Tuning an antibody interface against a DUF433 protein

The target is a bacterial DUF433 domain-containing protein: MLGFDRITFDPRIMAGQACIRGMRVPVSLILNLVANGKTVAEIIEDYPYLEPEDIQQSLMYAAWLAREQVYPIVGEKAG

The starting antibody Fv, numbered sequentially along each chain, is: VH: QITLKESGPTLVKPTQTLTLTCTVSGFSVKKNIIHWIRQPPGKALEWLGVIHRDDRKRYNAAFMSRLTITKDNSKNQVVLTMNNMDPVDTATYYCARFNLPLNAFDYWGQGTLVTVSS VL: DIQMTQSPSSLSASVGDRVTITCKASQDIDDYLAWYQQKPGKAPKLLIYNADTRYTGVPDRFSGSGYGTDFTFTISSLQPEDIATYFCQQSDKLPETFGQGTKLEIK

In silico complex, binder last:
């Protein structure tokens, strides 16, 4: 969606949070690791199934959301 | 139908190099993650290494000086090369697919027994 | 490396019995744990993933539970075809590591 082909929203996975490629790795975890000074190499060492592009897309997705001033265009489970 | 099949020599002499080929059908090795795992007779499974979709490799530290994993996307094959074989390397060798949403190995090859002896 | 310690190492039970096998991780692995069945001369077969979720086609008598370091695998009513060795496997960190197995026999 919107060039973020590595970001998935599955209600069965972490309650539909934005996650990486169907893994139980939320975008928020990646953002926190980067914000706390982890390098791409350090993140991949701890999460070896991540790819560098996953981390880049997580940052781009967060940047996209930070510019959004109305409603995010992300799917959530209908209640 | 998804299948993985290990092929290669079943008898190897000490110091020789083992080469095993995992031939995959029903999914693409280019888009998936393949591991090599072995089982010495009567012992626990031992993880050997992984080749990721982007060709990054990770090897078990105990074997990394002797171990190479490569793949050929056009033949849909993953190849294990293990140098300087020793009788303690006698085991059944498996290739297996790691399913990321499941965090588990959902498909295994039948395994091939490799005996290392004079 | 994360060590997986399984108990018991062998177990003998009657058809219809409830069977329980435990697996302990040397560090917190959340629920990144799978259970496999392996019959003699065959590759392992996935039964449970994410500690508690049955893989497709696995009968209801197989179940798993646990979080953190302590995990339990249960066969609610043992069947003759369940004779096998059962392994746990953690997938939290590389290297992937396996329990030593529990050999299950029917008495």
């Amino acid at each position: 969606m919107l060039g973020f082909d590595r970001i998935t929203f599955d209600p069965r996975i972490m309650a539909g949070q934005a996650c990486i490629r169907g893994m139980r790795v939320p975008v928020s975890l990646i953002l926190n690791l980067v914000a706390n000074g982890k390098t791409v190499a350090e993140i991949i060492e701890d999460y070896p199934y991540l790819e560098p592009e996953d981390i880049q897309q997580s940052l781009m997705y967060a940047a996209w959301l930070a510019r959004e001033q109305v409603y995010p265009i992300v799917g959530e489970k209908a209640g | 139908q998804i299948t993985l099949k290990e092929s290669g020599p079943t008898l190897v002499k000490p110091t020789q190099t083992l080469t095993l080929t995992c031939t995959v059908s029903g999914f693409s090795v280019k888009k998936n993650i393949i591991h090599w795992i072995r089982q010495p007779p009567g012992k626990a499974l031992e993880w050997l290494g992984v080749i990721h979709r982007d060709d990054r490799k990770r090897y078990n530290a105990a074997f990394m000086s002797r171990l190479t994993i490569t793949k050929d996307n056009s033949k849909n094959q993953v190849v294990l090369t293990m140098n300087n074989m020793d009788p303690v390397d006698t085991a059944t060798y498996y290739c297996a697919r790691f399913n990321l949403p499941l965090n588990a190995f959902d498909y295994w090859g039948q395994g091939t027994l490799v005996t290392v002896s004079s | 490396d994360i060590q997986m310690t399984q108990s018991p190492s062998s177990l003998s039970a009657s058809v219809g019995d409830r069977v329980t096998i435990t697996c302990k991780a040397s560090q917190d692995i959340d629920d990144y744990l799978a259970w496999y069945q392996q019959k003699p001369g065959k590759a392992p077969k996935l039964l449970i993933y994410n500690a508690d979720t049955r893989y497709t086609g696995v009968p209801d008598r197989f179940s798993g539970s646990g979080y953190g370091t302590d995990f339990t695998f249960t066969i609610s009513s043992l069947q003759p075809e369940d004779i096998a060795t059962y392994f746990c496997q953690q997938s939290d960190k590389l290297p992937e590591t396996f329990g030593q197995g529990t050999k299950l026999e029917i008495k």

All structures and binding effects described here come from a prediction model, not from laboratory measurements.

The first variant, L:K93S in CDR-L3, has lower predicted affinity than the start (L: and H: mark the antibody's light and heavy chains; target residues have no prefix). The lysine has no consistent partner on the target, yet with serine the antibody cannot be placed reliably. The contacts do not explain this. The start remains the parent, the best design so far.

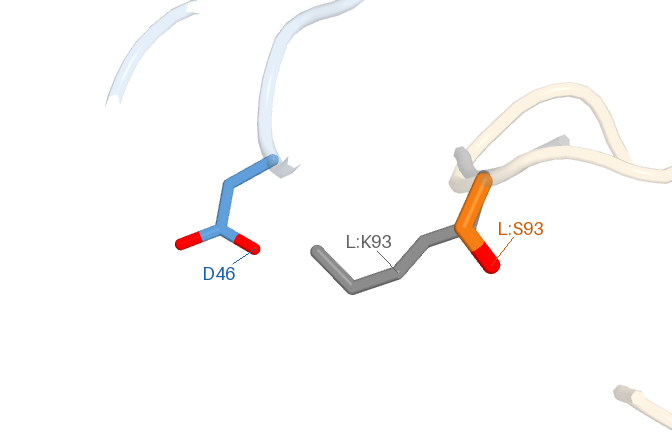
L:K93S is laid onto the parent's pose near target D46, with the old side chain gray, the new one orange and the target residue blue. Only one of the repeated predictions is pictured each time, with dashes for its possible hydrogen bonds; a bond that most other predictions lack is treated as absent in the text.

H:H35M, in CDR-H1, is predicted to be harmful. The histidine lies against Y49 and hydrogen bonds to it, whereas the methionine variant has no dependable binding geometry. Methionine is a poor hydrogen bonding partner, which may be the problem.

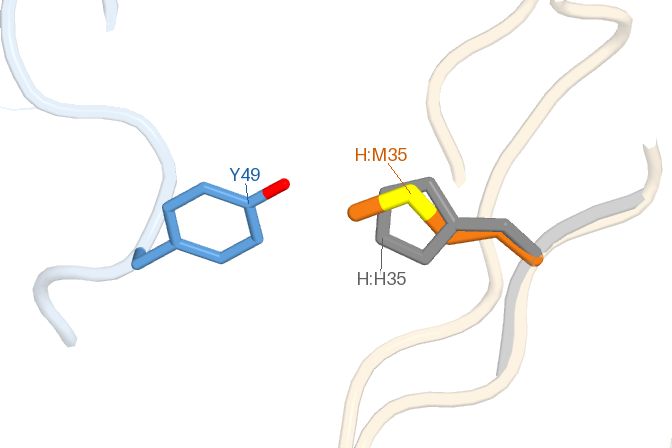
H:H35M is overlaid on the parent's pose beside target Y49.

With L:D31R in CDR-L1, the modelled interface deteriorates. The aspartate forms a salt bridge with R24, and reversing its charge leaves the arrangement of the complex uncertain. Repulsion between the two arginines is a likely cause.

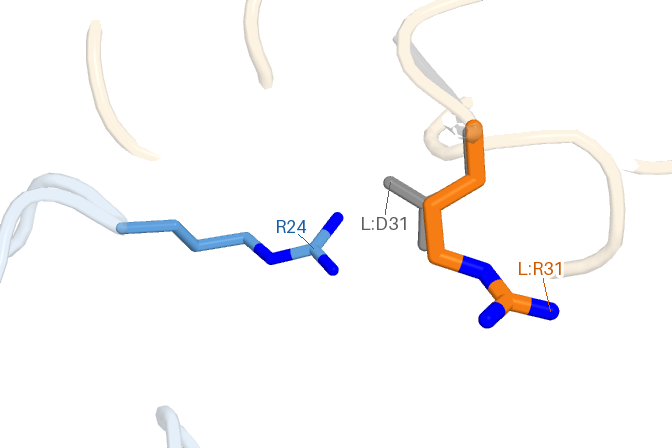
L:D31R is superimposed on the parent's pose near target R24.

The CDR-L3 variant L:E96D is expected to be a weaker binder. Glutamate hydrogen bonds to Y49, but with aspartate no convincing binding mode emerges. The charge is unchanged, so the shorter side chain may simply fail to reach.

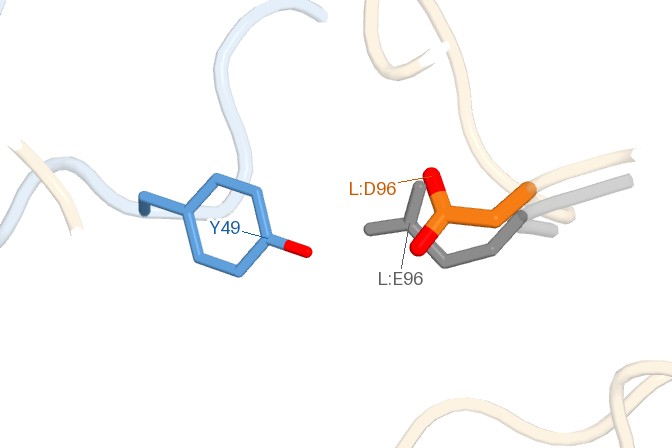
L:E96D is shown with target Y49.

H:H52F, in CDR-H2, improves the modelled interface greatly. Histidine rests against Y49, while phenylalanine covers both Y49 and P48. Nearby, H:R58 gains contact with P48 and a hydrogen bond to the I44 backbone, although H:H35 loses its close fit against Y49. A nonpolar ring probably suits the adjoining proline and tyrosine rings better than a polar one does. This variant becomes the parent.

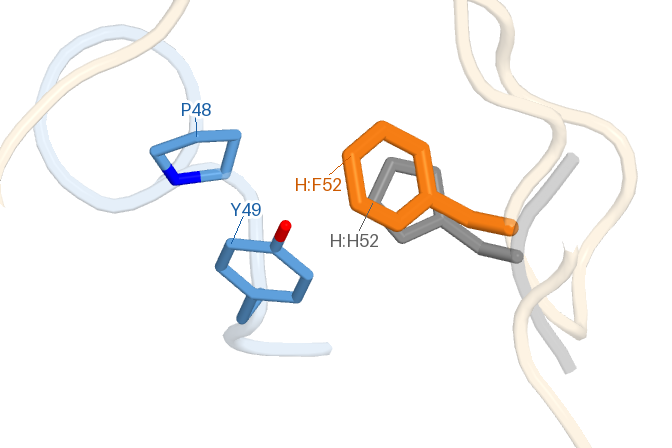
H:H52F is shown with target P48 and Y49.

Predicted affinity is higher with H:I33V in CDR-H1. Both side chains touch Y49, but valine is one carbon smaller. Elsewhere, L:N50 settles against R24 and hydrogen bonds to it, H:D54 approaches the similarly charged E51, and H:R56 and H:R58 lose contacts with I44. These mixed shifts offer no clear explanation, though less bulk may let Y49 sit more comfortably. The valine is carried forward.

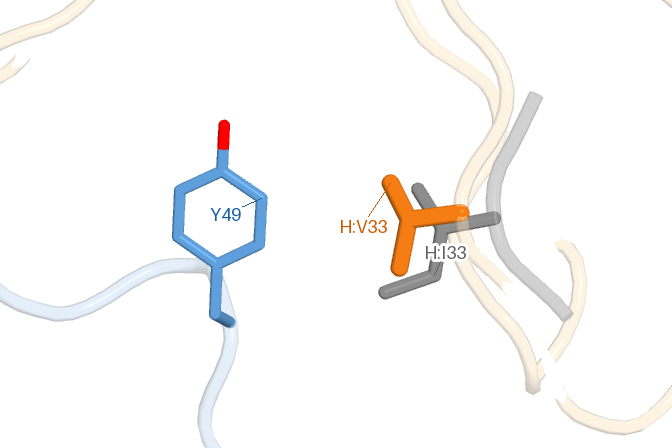
H:I33V appears beside target Y49.

Together, H:L100T and H:P101H in CDR-H3 are predicted to be beneficial. Threonine retains leucine's contacts with M23 and Y49. Histidine lies against G22 as proline does and adds a hydrogen bond to the R21 backbone, while L:N50 loses its hold on R24. The new bond may help anchor the loop, but neither replacement can be credited alone. Both join the parent.

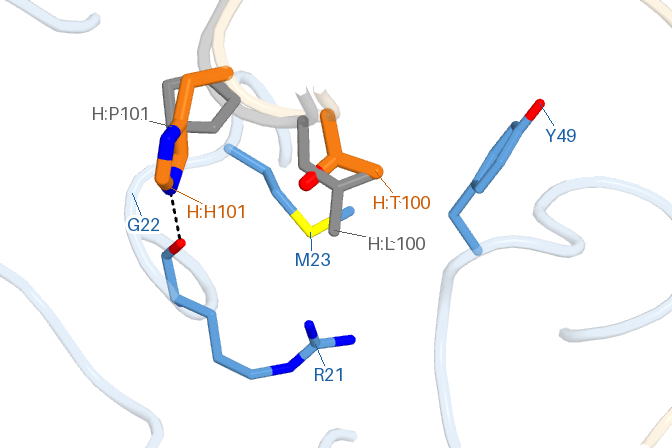
H:L100T and H:P101H are shown with target R21, G22, M23 and Y49.

L:N50D, in CDR-L2, is predicted to be neutral. Asparagine only grazes R24, whereas aspartate forms a salt bridge with it. The cost of stripping water from another charge may cancel the attraction, especially as L:D31 already pairs with this arginine. The parent keeps asparagine.

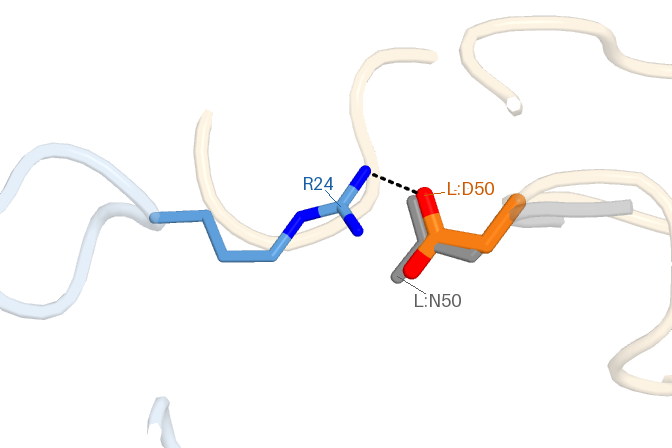
L:N50D appears with target R24.

The CDR-H2 replacement H:R53T lowers predicted affinity. The arginine looks awkward near the positive charges of R6 and R21, but it also leans against R21 and forms a salt bridge with E51. Threonine offers only a hydrogen bond to E51. The lost interactions apparently outweigh any relief from repulsion.

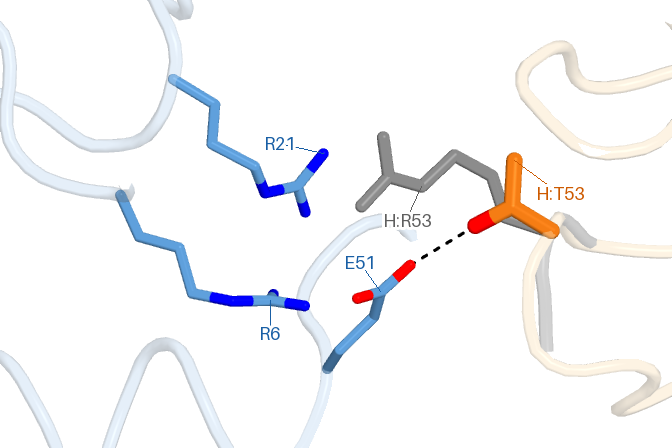
H:R53T is shown with target R6, R21 and E51.

Back in CDR-L1, L:D31Y is predicted to be deleterious. The salt bridge to R24 becomes a hydrogen bond, and neighbouring L:Y32 no longer rests on R24, although H:H101 gains contact with M23. Taken with the arginine variant, this suggests that the negative charge at L:31 matters.

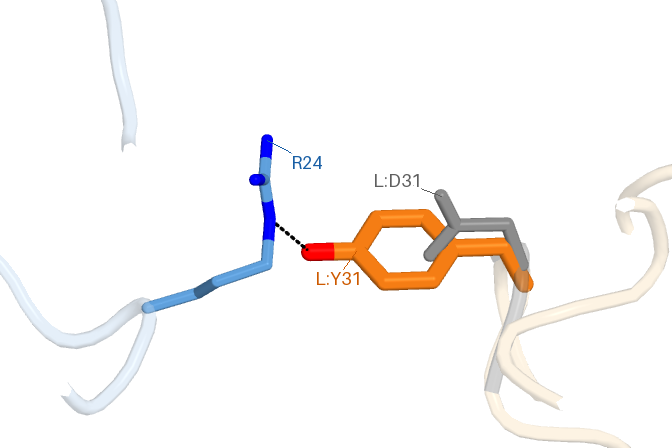
L:D31Y appears beside target R24.

With H:F52Y in CDR-H2, the modelled interface deteriorates sharply. The ring still meets P48 and Y49, but L:L94 loses contact with P48 and L:E96 loses its hydrogen bond to Y49. Tyrosine adds only a hydroxyl, which seems to be enough to disturb the light chain's fit around these residues.

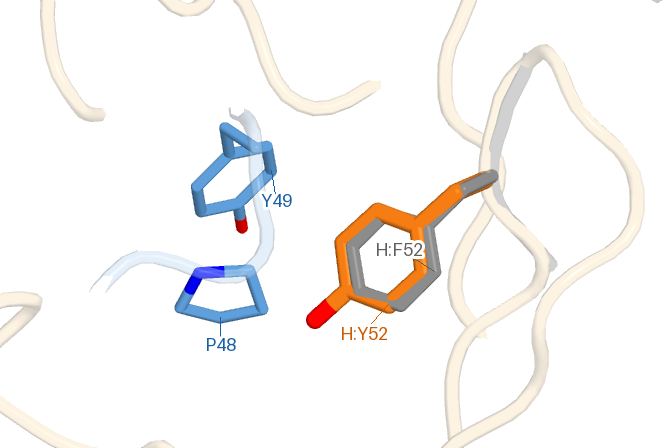
H:F52Y is shown with target P48 and Y49.

H:R58K, also in CDR-H2, leaves predicted affinity about the same. In the current parent this arginine forms a salt bridge with E45, and lysine preserves it. Either long, positive side chain appears to serve, and arginine stays.

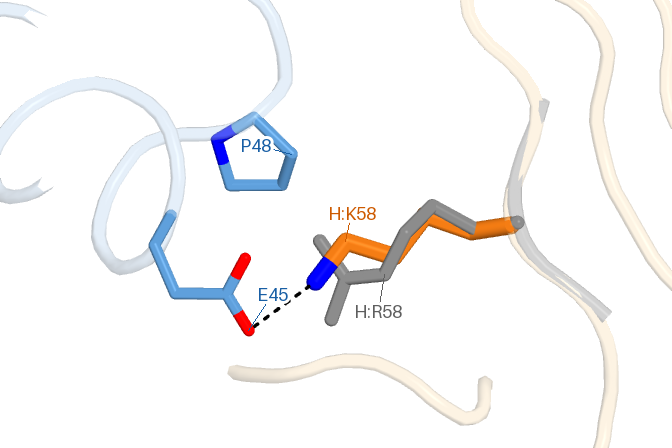
H:R58K is drawn with target E45 and P48.

Combining L:Y32H in CDR-L1 with L:N50H in CDR-L2 is predicted to be harmless. At L:32, tyrosine's close contact with R24 fades to a light touch. At L:50, a marginal contact becomes a snug one with a hydrogen bond to the same arginine. The effects may offset each other, and neither replacement is kept.

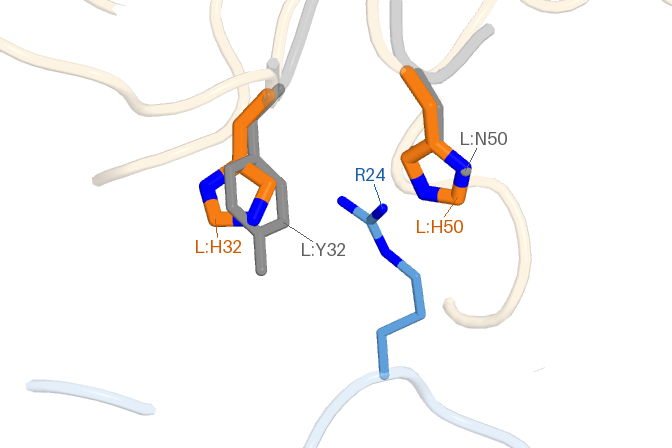
L:Y32H and L:N50H are shown with target R24.

The variant pairing H:H35I in CDR-H1 with H:F52W in CDR-H2 is expected to be a much weaker binder. Isoleucine gives up the hydrogen bond to Y49 and scarcely reaches it. Tryptophan maintains contact with P48 and Y49 and adds a hydrogen bond to the P48 backbone, while L:N50 gains one to R24. The missing histidine, the bulkier ring or both could be responsible.

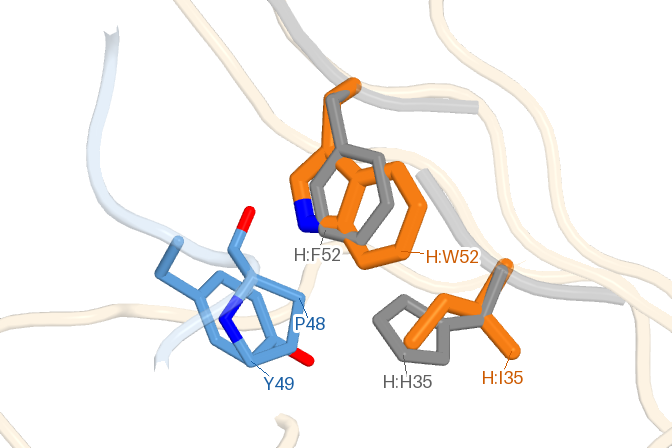
H:H35I and H:F52W appear with target P48 and Y49.

In CDR-H3, H:F98W is predicted to be neutral. Tryptophan lies against Y49 as phenylalanine does, and L:N50 gains close contact and a hydrogen bond with R24. There seems to be room for the larger ring but no net reward, so phenylalanine stays.

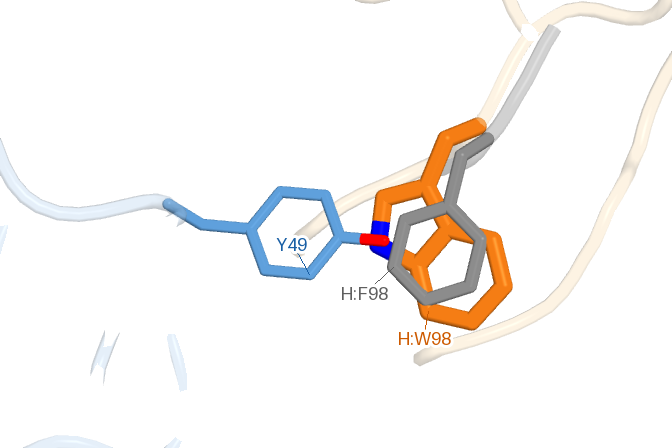
H:F98W is drawn beside target Y49.

Predicted affinity is essentially unchanged with H:F98M. Methionine also sits against Y49, suggesting that this position needs hydrophobic bulk but not necessarily a ring. The parent is retained.

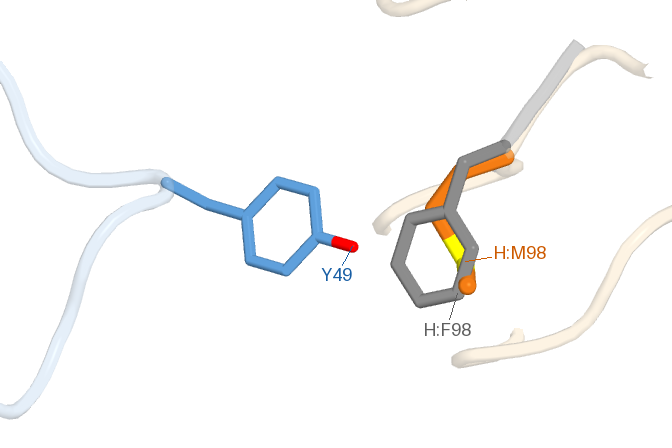
H:F98M is shown beside target Y49.

H:R56H and H:R58Y, made together in CDR-H2, give far lower predicted affinity. In the parent, H:R56 lies along I44 and hydrogen bonds to the backbones of P48 and L50, while histidine keeps only the P48 bond. Tyrosine at H:58 loses the E45 salt bridge and finds no lasting partner. A new bond from L:N50 to R24 and the separation of H:D54 from E51 apparently cannot compensate. How much each replacement contributes is unresolved.

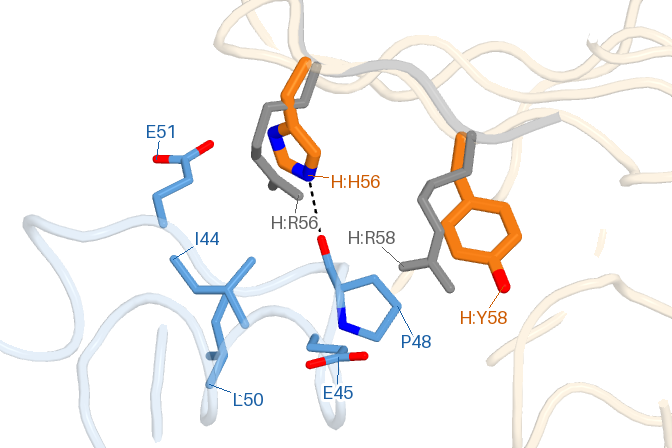
H:R56H and H:R58Y are shown with target I44, E45, P48, L50 and E51.

The best design overall carries H:I33V, H:H52F, H:L100T and H:P101H. Its interface is modelled with confidence, and it is expected to be a much stronger binder than the start.

Its sequence is: VH: QITLKESGPTLVKPTQTLTLTCTVSGFSVKKNVIHWIRQPPGKALEWLGVIFRDDRKRYNAAFMSRLTITKDNSKNQVVLTMNNMDPVDTATYYCARFNTHLNAFDYWGQGTLVTVSS VL: DIQMTQSPSSLSASVGDRVTITCKASQDIDDYLAWYQQKPGKAPKLLIYNADTRYTGVPDRFSGSGYGTDFTFTISSLQPEDIATYFCQQSDKLPETFGQGTKLEIK

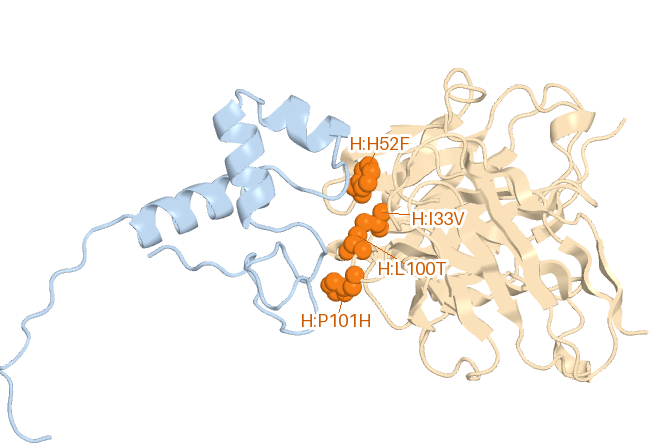
The final complex shows the target in pale blue and the antibody in pale orange, with side chains that differ from the start as orange spheres.

The predictions favor a binder that surrounds the target loop residues P48 and Y49. Phenylalanine at H:52 is the clearest preference, supported by a small valine at H:33, leucine at L:94 and a sizeable hydrophobic side chain at H:98, where shape matters less. Y49 also appears to need its hydrogen bonding partners, H:H35 and L:E96. Along the target loop from R21 to M23, the favored pair is H:T100 with H:H101.

Around that core, the predictions favor complementary charges: aspartate at L:31 for R24, arginine at H:53 for E51, and arginine or lysine at H:58 for E45, with H:R56 reaching the target backbone. Extra contacts from L:50 to R24 bring no evident gain. The changes to avoid are adding a hydroxyl to the H:52 ring, making H:35 nonpolar, shortening L:E96, removing the charge at L:31 or H:53, replacing H:R56 and H:R58 together with aromatic residues and, for reasons that remain unclear, putting serine at L:93.